# Nanobody substitutions against a bacterial DUF952 protein

The nanobody covered a patch of a bacterial DUF952 domain-containing protein where loops, strands and helices brought acidic and nonpolar side chains together. All structures and binding effects described here came from a computer model, and none was measured.

Target sequence: MNDVFKILTKEEWSDASKLGYVKTNIDENDGFIHFSTSKQLAKTLHLYFDNIDEVVLLQINEEKIHANLVYEESDSNNRTGKFPHLYGKLSTEDILNTWNIKRNAFELPLEVLSEAEINSN

Starting nanobody: DVQLVESGGGLVQPGGSLRLSCAASGFLSSIPNMGWFRQAPGKEREFIGGINAAGDYAYYAVSVKGRFTISRDNSKNTLYLQMNSLRPEDTAVYYCAARNRTSKGTPRSYDYWGQGTLVTVSS

The predicted pose of the binder on its target:
């Protein structure tokens, strides 16, 4: 039930607001929109947003995108489990909630994040 | 049984155009995601592009972006590859492929494959 999330930089979110849809370089290069489930978010932040102090977290209306949503393994050897990928455009109208998230003083060890990710979809 | 059958391959001059078709059958419970691959002699199979089940979102490898167009007609269960501005390096056997929404594989892993159709681009 809406356990599909996208993490954007503030710049990426600003651009999405102007365009009416989410566009990132990695999604454009790969040909699908990358998402994370709640169990996958912490490792996504650790691996790909570690040098950024503030991000925007989007919760996606899964019902709106369900027809084109595919759960499949990552091409990366750093990730395990199936990840939600959207083969279509992500309209800003498909977003249920947004949060601005700031880095705090606590970071979980990578081993903990890896173990938490093993049981994801 | 699921079957994918490519057609439309042949000999074409550089700069020319060719349209490939892939007839799909046997998908009883869902409309699959589909894609095109190619393999030149002595090379690994290369992903060219794909299209979602609805047919309203296509995506392409960098090597063909802007020159190739993928479409589908779900009423005929047919996938198309329009190839324009063909180059000698596009010479390959072209394969149609399909995948279920919940495949066990990675994004480029496809469950069903056609036999291939040869495209030769030669002056």

Numbering is sequential along each chain and follows no antibody scheme. In the starting design, CDR2 lay against target G31, N68, Y87 and G88. CDR3 reached target D30, F32 and an acidic stretch containing E72, E73 and D75. Each trial changed the nanobody and was compared with the current lead, meaning the best design up to that point.

## Trial 1: N33L

N33L in CDR1 increased predicted affinity and became the current lead. Asparagine had only grazed target V70 and Y87, whereas leucine rested against both. A nonpolar side chain probably suited the valine and the aromatic ring better than an amide did.

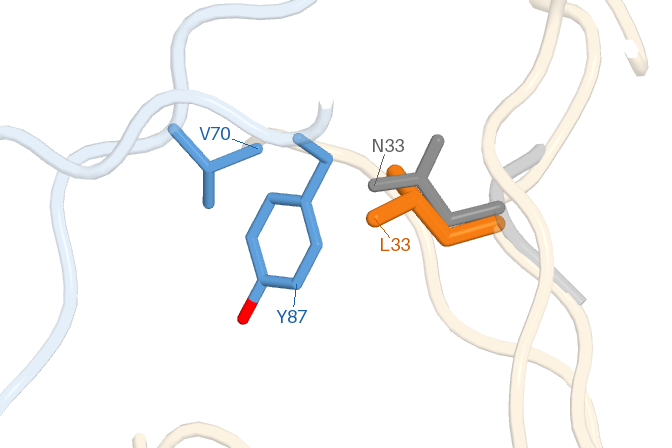
N33L beside target V70 and Y87, with the old side chain gray, the new one orange and target residues blue. The close-ups each come from a single predicted structure, whose polar contacts are dashed; a bond that most other predictions lack is treated as absent in the text.

## Trial 2: N52R

The calculation strongly disfavored N52R in CDR2, and it was dropped. Asparagine had hydrogen-bonded to target N68 and the backbone of Y87, while also lying against Y87. With arginine, the model could not place the nanobody reliably. The long, charged side chain may have fitted poorly where a compact amide had sat.

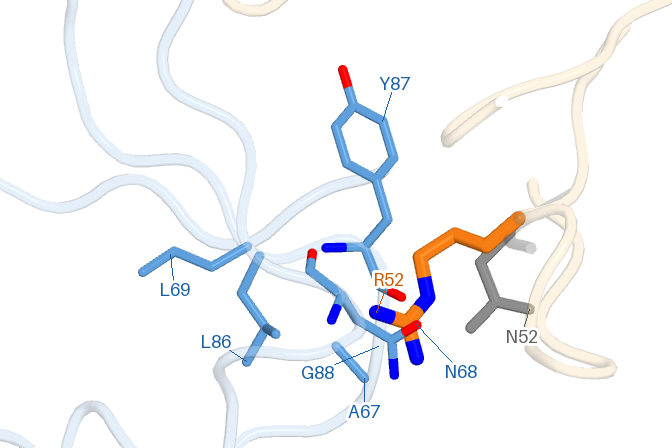
N52R laid onto the earlier design's pose, near target N68, Y87 and G88.

## Trial 3: T106R

T106R in CDR3 left predicted affinity essentially unchanged, so threonine stayed. It had contacted target E73 and hydrogen-bonded to D75, while arginine formed a salt bridge with E73 instead. The new charge pair seemed to be worth about as much as the contacts it replaced.

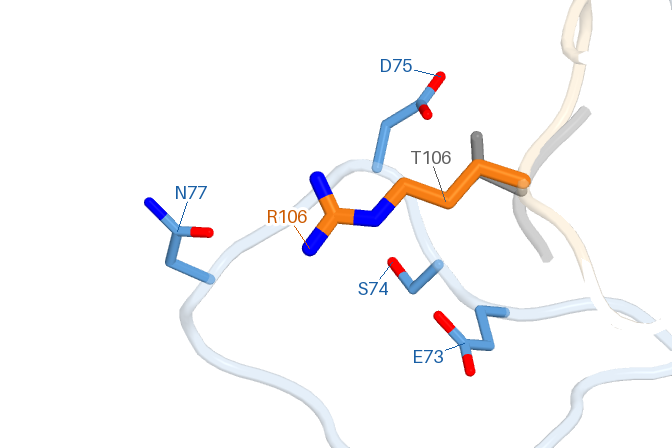
T106R with target E73, S74, D75 and N77.

## Trial 4: P107N

With P107N in CDR3, predicted affinity fell sharply, and the current lead stood. Proline had nestled against target F32, E72 and D75, but the variant had no dependable placement. Proline offers a nonpolar ring and restricts the backbone, and losing either property could have mattered.

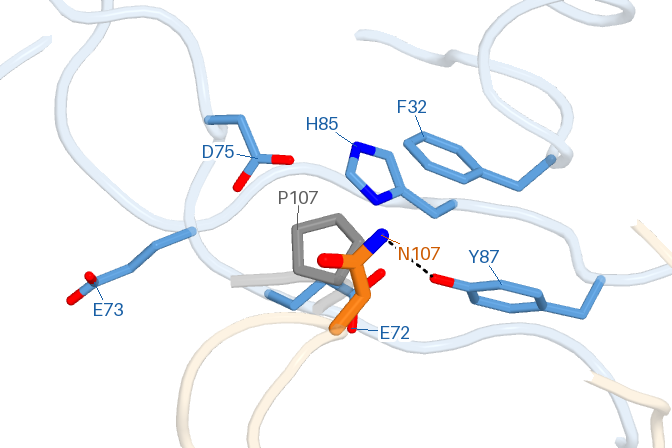
P107N among target F32, E72, D75 and H85.

## Trial 5: Y59T

Y59T in CDR2 was disfavored by the calculation and set aside. Tyrosine had covered target G31 and Y87, whereas threonine scarcely reached G31. Nanobody T106 and R108 also lost their hydrogen bonds to target D75 and the D30 backbone, respectively. A bond gained between the nanobody's S103 backbone and target K82 apparently did not compensate.

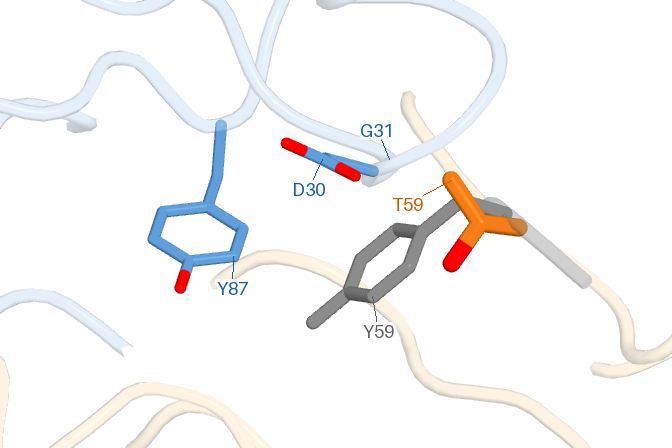
Y59T near target D30, G31 and Y87.

## Trial 6: Y57V

Y57V in CDR2 caused a large decrease in predicted affinity and was not kept. Tyrosine had lain across target G31, Y87 and G88, and with valine the binding geometry became uncertain. Glycines leave backbone accessible to a flat ring, a surface that short, branched valine probably could not cover.

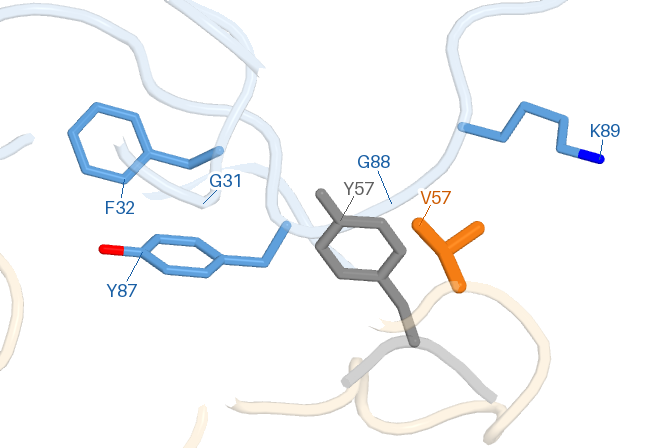
Y57V with target G31, Y87, G88 and K89.

## Trial 7: P107M

P107M was heavily disfavored by the calculation, so proline remained. The model found no reliable arrangement to replace proline's contacts with target F32, E72 and D75. Since methionine is also nonpolar, the result suggested that hydrophobicity alone was insufficient here.

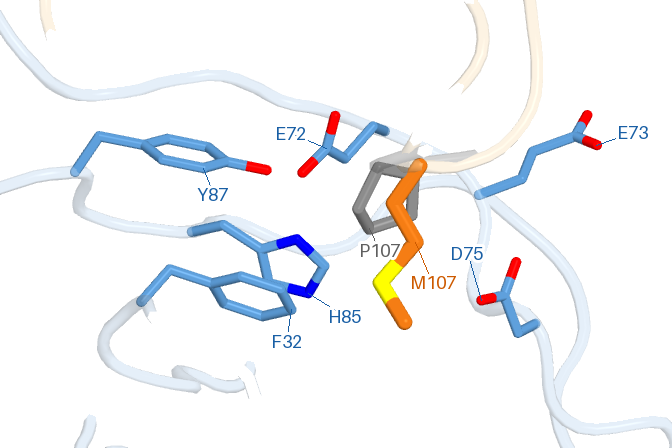
P107M beside target F32, E72, D75 and H85.

## Trial 8: R99K

Predicted affinity rose with R99K in CDR3, which joined N33L in the current lead. Arginine had formed a salt bridge with target E72 and a hydrogen bond to Y87. Lysine gave up that hydrogen bond, kept the bridge and settled against target V70 and E72. Nanobody P32, N52 and R101 also gained contacts with target V70, N68 and H66, respectively. The slimmer charged tip may have allowed a closer fit.

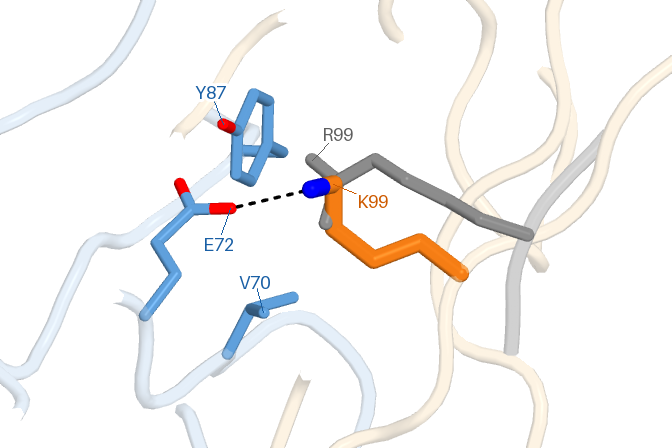
R99K with target V70, E72 and Y87.

## Trial 9: G105R

G105R in CDR3 greatly decreased predicted affinity and was discarded. Glycine had made a backbone-to-backbone hydrogen bond with target E73, while arginine merely brushed E72 and E73. Nanobody P32 also lost contact with target V70, and nanobody Y57 with target G31. The loop probably needed glycine's small size or backbone freedom more than a positive charge near these acids.

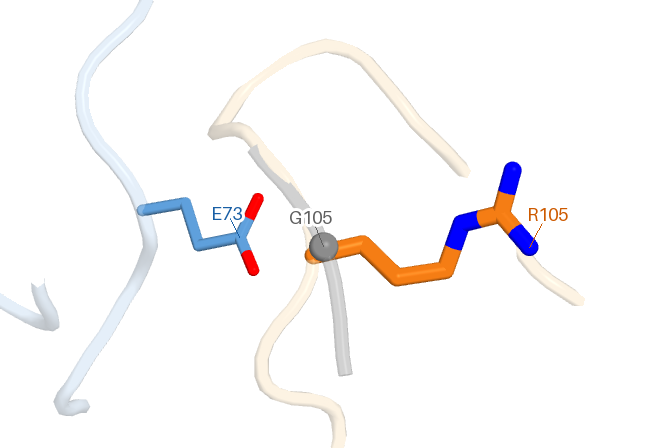
G105R next to target E73.

## Trial 10: L33N

The calculation disfavored the reversion L33N, and leucine was retained. Its close contact with target Y87 faded to a glancing one with asparagine. Nanobody P32 and K99 also lost their packing against target V70, as did K99 against E72. Leucine thus still mattered alongside K99, perhaps partly by positioning its neighbors.

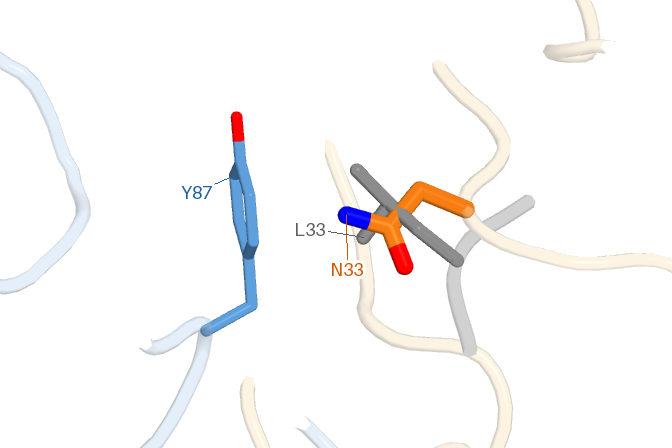
L33N next to target Y87.

## Trial 11: P32F

P32F in CDR1 was favored by the calculation and entered the current lead, now P32F+N33L+R99K. Proline had touched target N68 and V70, and phenylalanine extended that coverage to Y87. The larger ring apparently outweighed the packing lost between nanobody N52 and target N68, and between nanobody K99 and target V70 and E72.

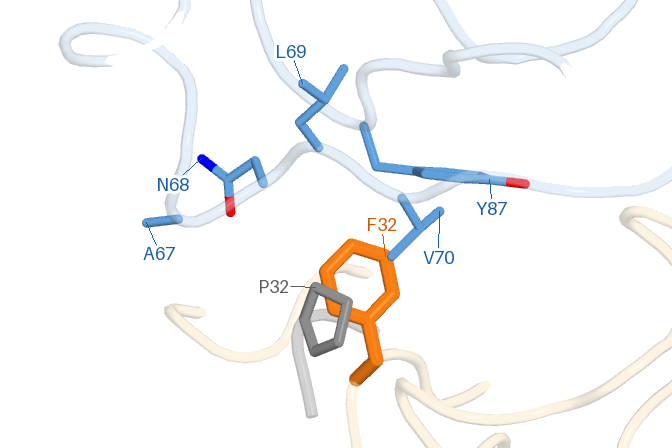
P32F among target N68, V70 and Y87.

## Trial 12: R101W

R101W in CDR3 lowered predicted affinity and was not carried forward. Arginine had hydrogen-bonded to the backbone of target A67, whereas tryptophan only skimmed V70. The substitution seemed to surrender a polar contact without finding a surface for its ring.

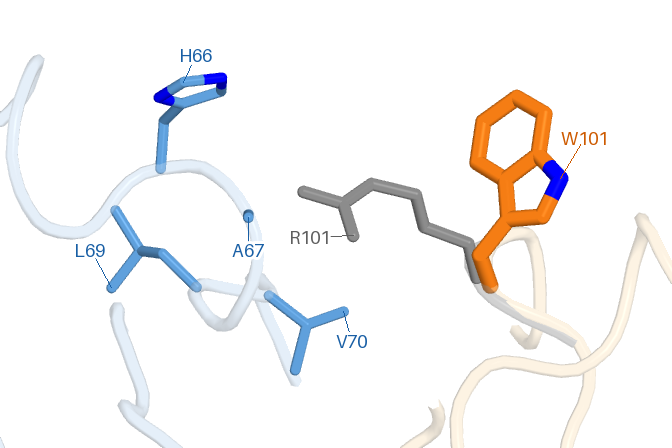
R101W near target H66, A67, L69 and V70.

## Trial 13: P107L

Predicted affinity decreased with P107L, leaving the current lead in place. Proline had rested on target F32 and E72, while leucine met F32 and D75. Together with the asparagine and methionine results, this pointed to a need for proline's particular shape or rigidity.

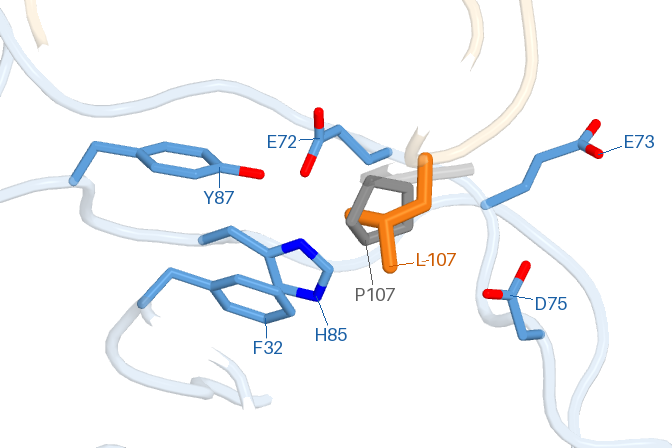
P107L with target F32, E72, D75 and H85.

## Trial 14: Y59R

Y59R was strongly disfavored by the calculation and rejected. Arginine contacted target G31 and Y87 as tyrosine had, so its own contacts did not explain the drop. Elsewhere, nanobody Y57 lost its hold on target G31, and R108 its bond to the target D30 backbone. These losses may have outweighed the contacts that nanobody T106 and P107 gained with target D75 and H85.

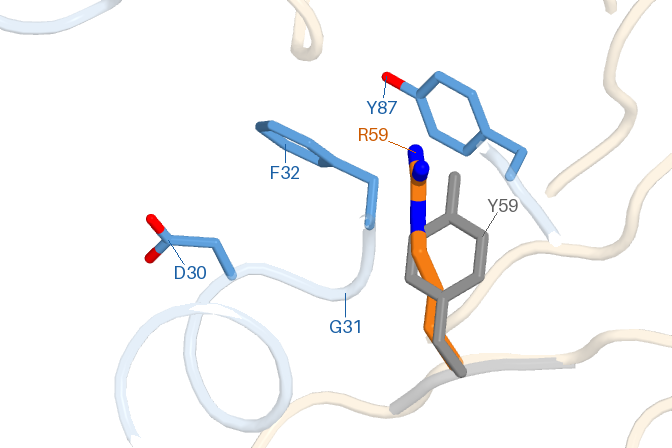
Y59R beside target D30, G31, F32 and Y87.

## Trial 15: N52K

N52K decreased predicted affinity, so asparagine stayed. Lysine hydrogen-bonded to target N68 and lay against N68 and Y87, while nanobody T106 and P107 gained contacts with target D75 and H85. However, asparagine's bond to the target Y87 backbone disappeared, and it may have been worth more than those additions.

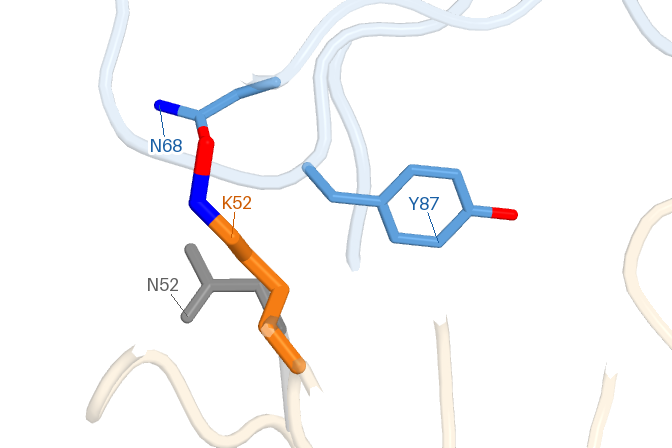
N52K with target N68 and Y87.

## Trial 16: N52G

A steep fall in predicted affinity followed N52G, which was not adopted. Glycine lost the bond to the target Y87 backbone and made no consistent contact of its own. With both longer and smaller replacements disfavored, asparagine's reach and hydrogen-bond geometry appeared to matter.

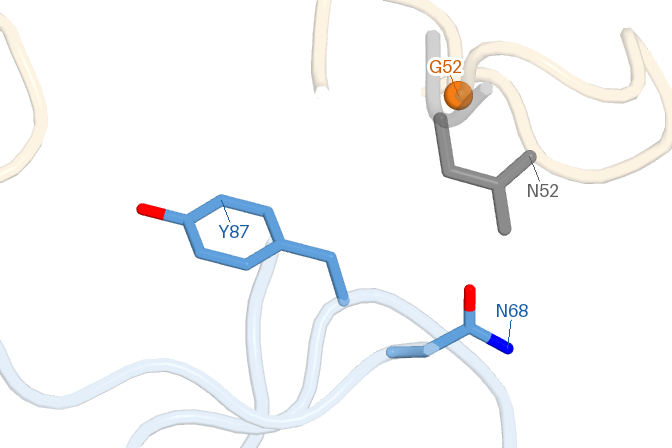
N52G near target N68 and Y87.

## The best design and what the target wants

The best design was P32F+N33L+R99K. Its predicted affinity was far higher than that of the start, and its interface was modelled with confidence.

Final nanobody: DVQLVESGGGLVQPGGSLRLSCAASGFLSSIFLMGWFRQAPGKEREFIGGINAAGDYAYYAVSVKGRFTISRDNSKNTLYLQMNSLRPEDTAVYYCAAKNRTSKGTPRSYDYWGQGTLVTVSS

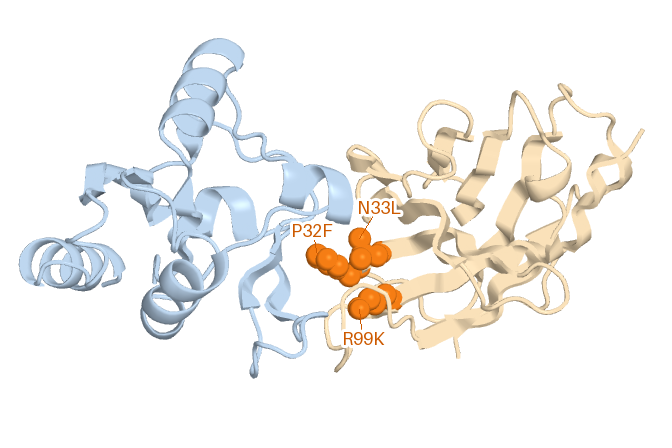
The final complex, with the target pale blue, the nanobody pale orange and the side chains of P32F+N33L+R99K as orange spheres.

The predictions favored nonpolar and aromatic coverage around target V70 and Y87. Nanobody F32 reached both residues and L33 met Y87, while nanobody Y57 and Y59 spanned target G31 and Y87. Toward the acidic stretch, they favored lysine over arginine at nanobody position 99, paired with target E72, and proline at 107 against target F32 and E72. Nanobody position 106 accepted either threonine or arginine.

Hydrogen bonds to the target backbone completed the modelled interface: nanobody N52 to target Y87, Y57 to G31, R101 to A67, G105 to E73 and R108 to D30, although R108 was never varied. The calculation disfavored replacing the tyrosines at 57 and 59, resizing N52, exchanging R101 for tryptophan, or giving up G105 or P107. Overall, the predictions favored closer nonpolar contact from CDR1 with these backbone bonds and loop-shaping residues left intact.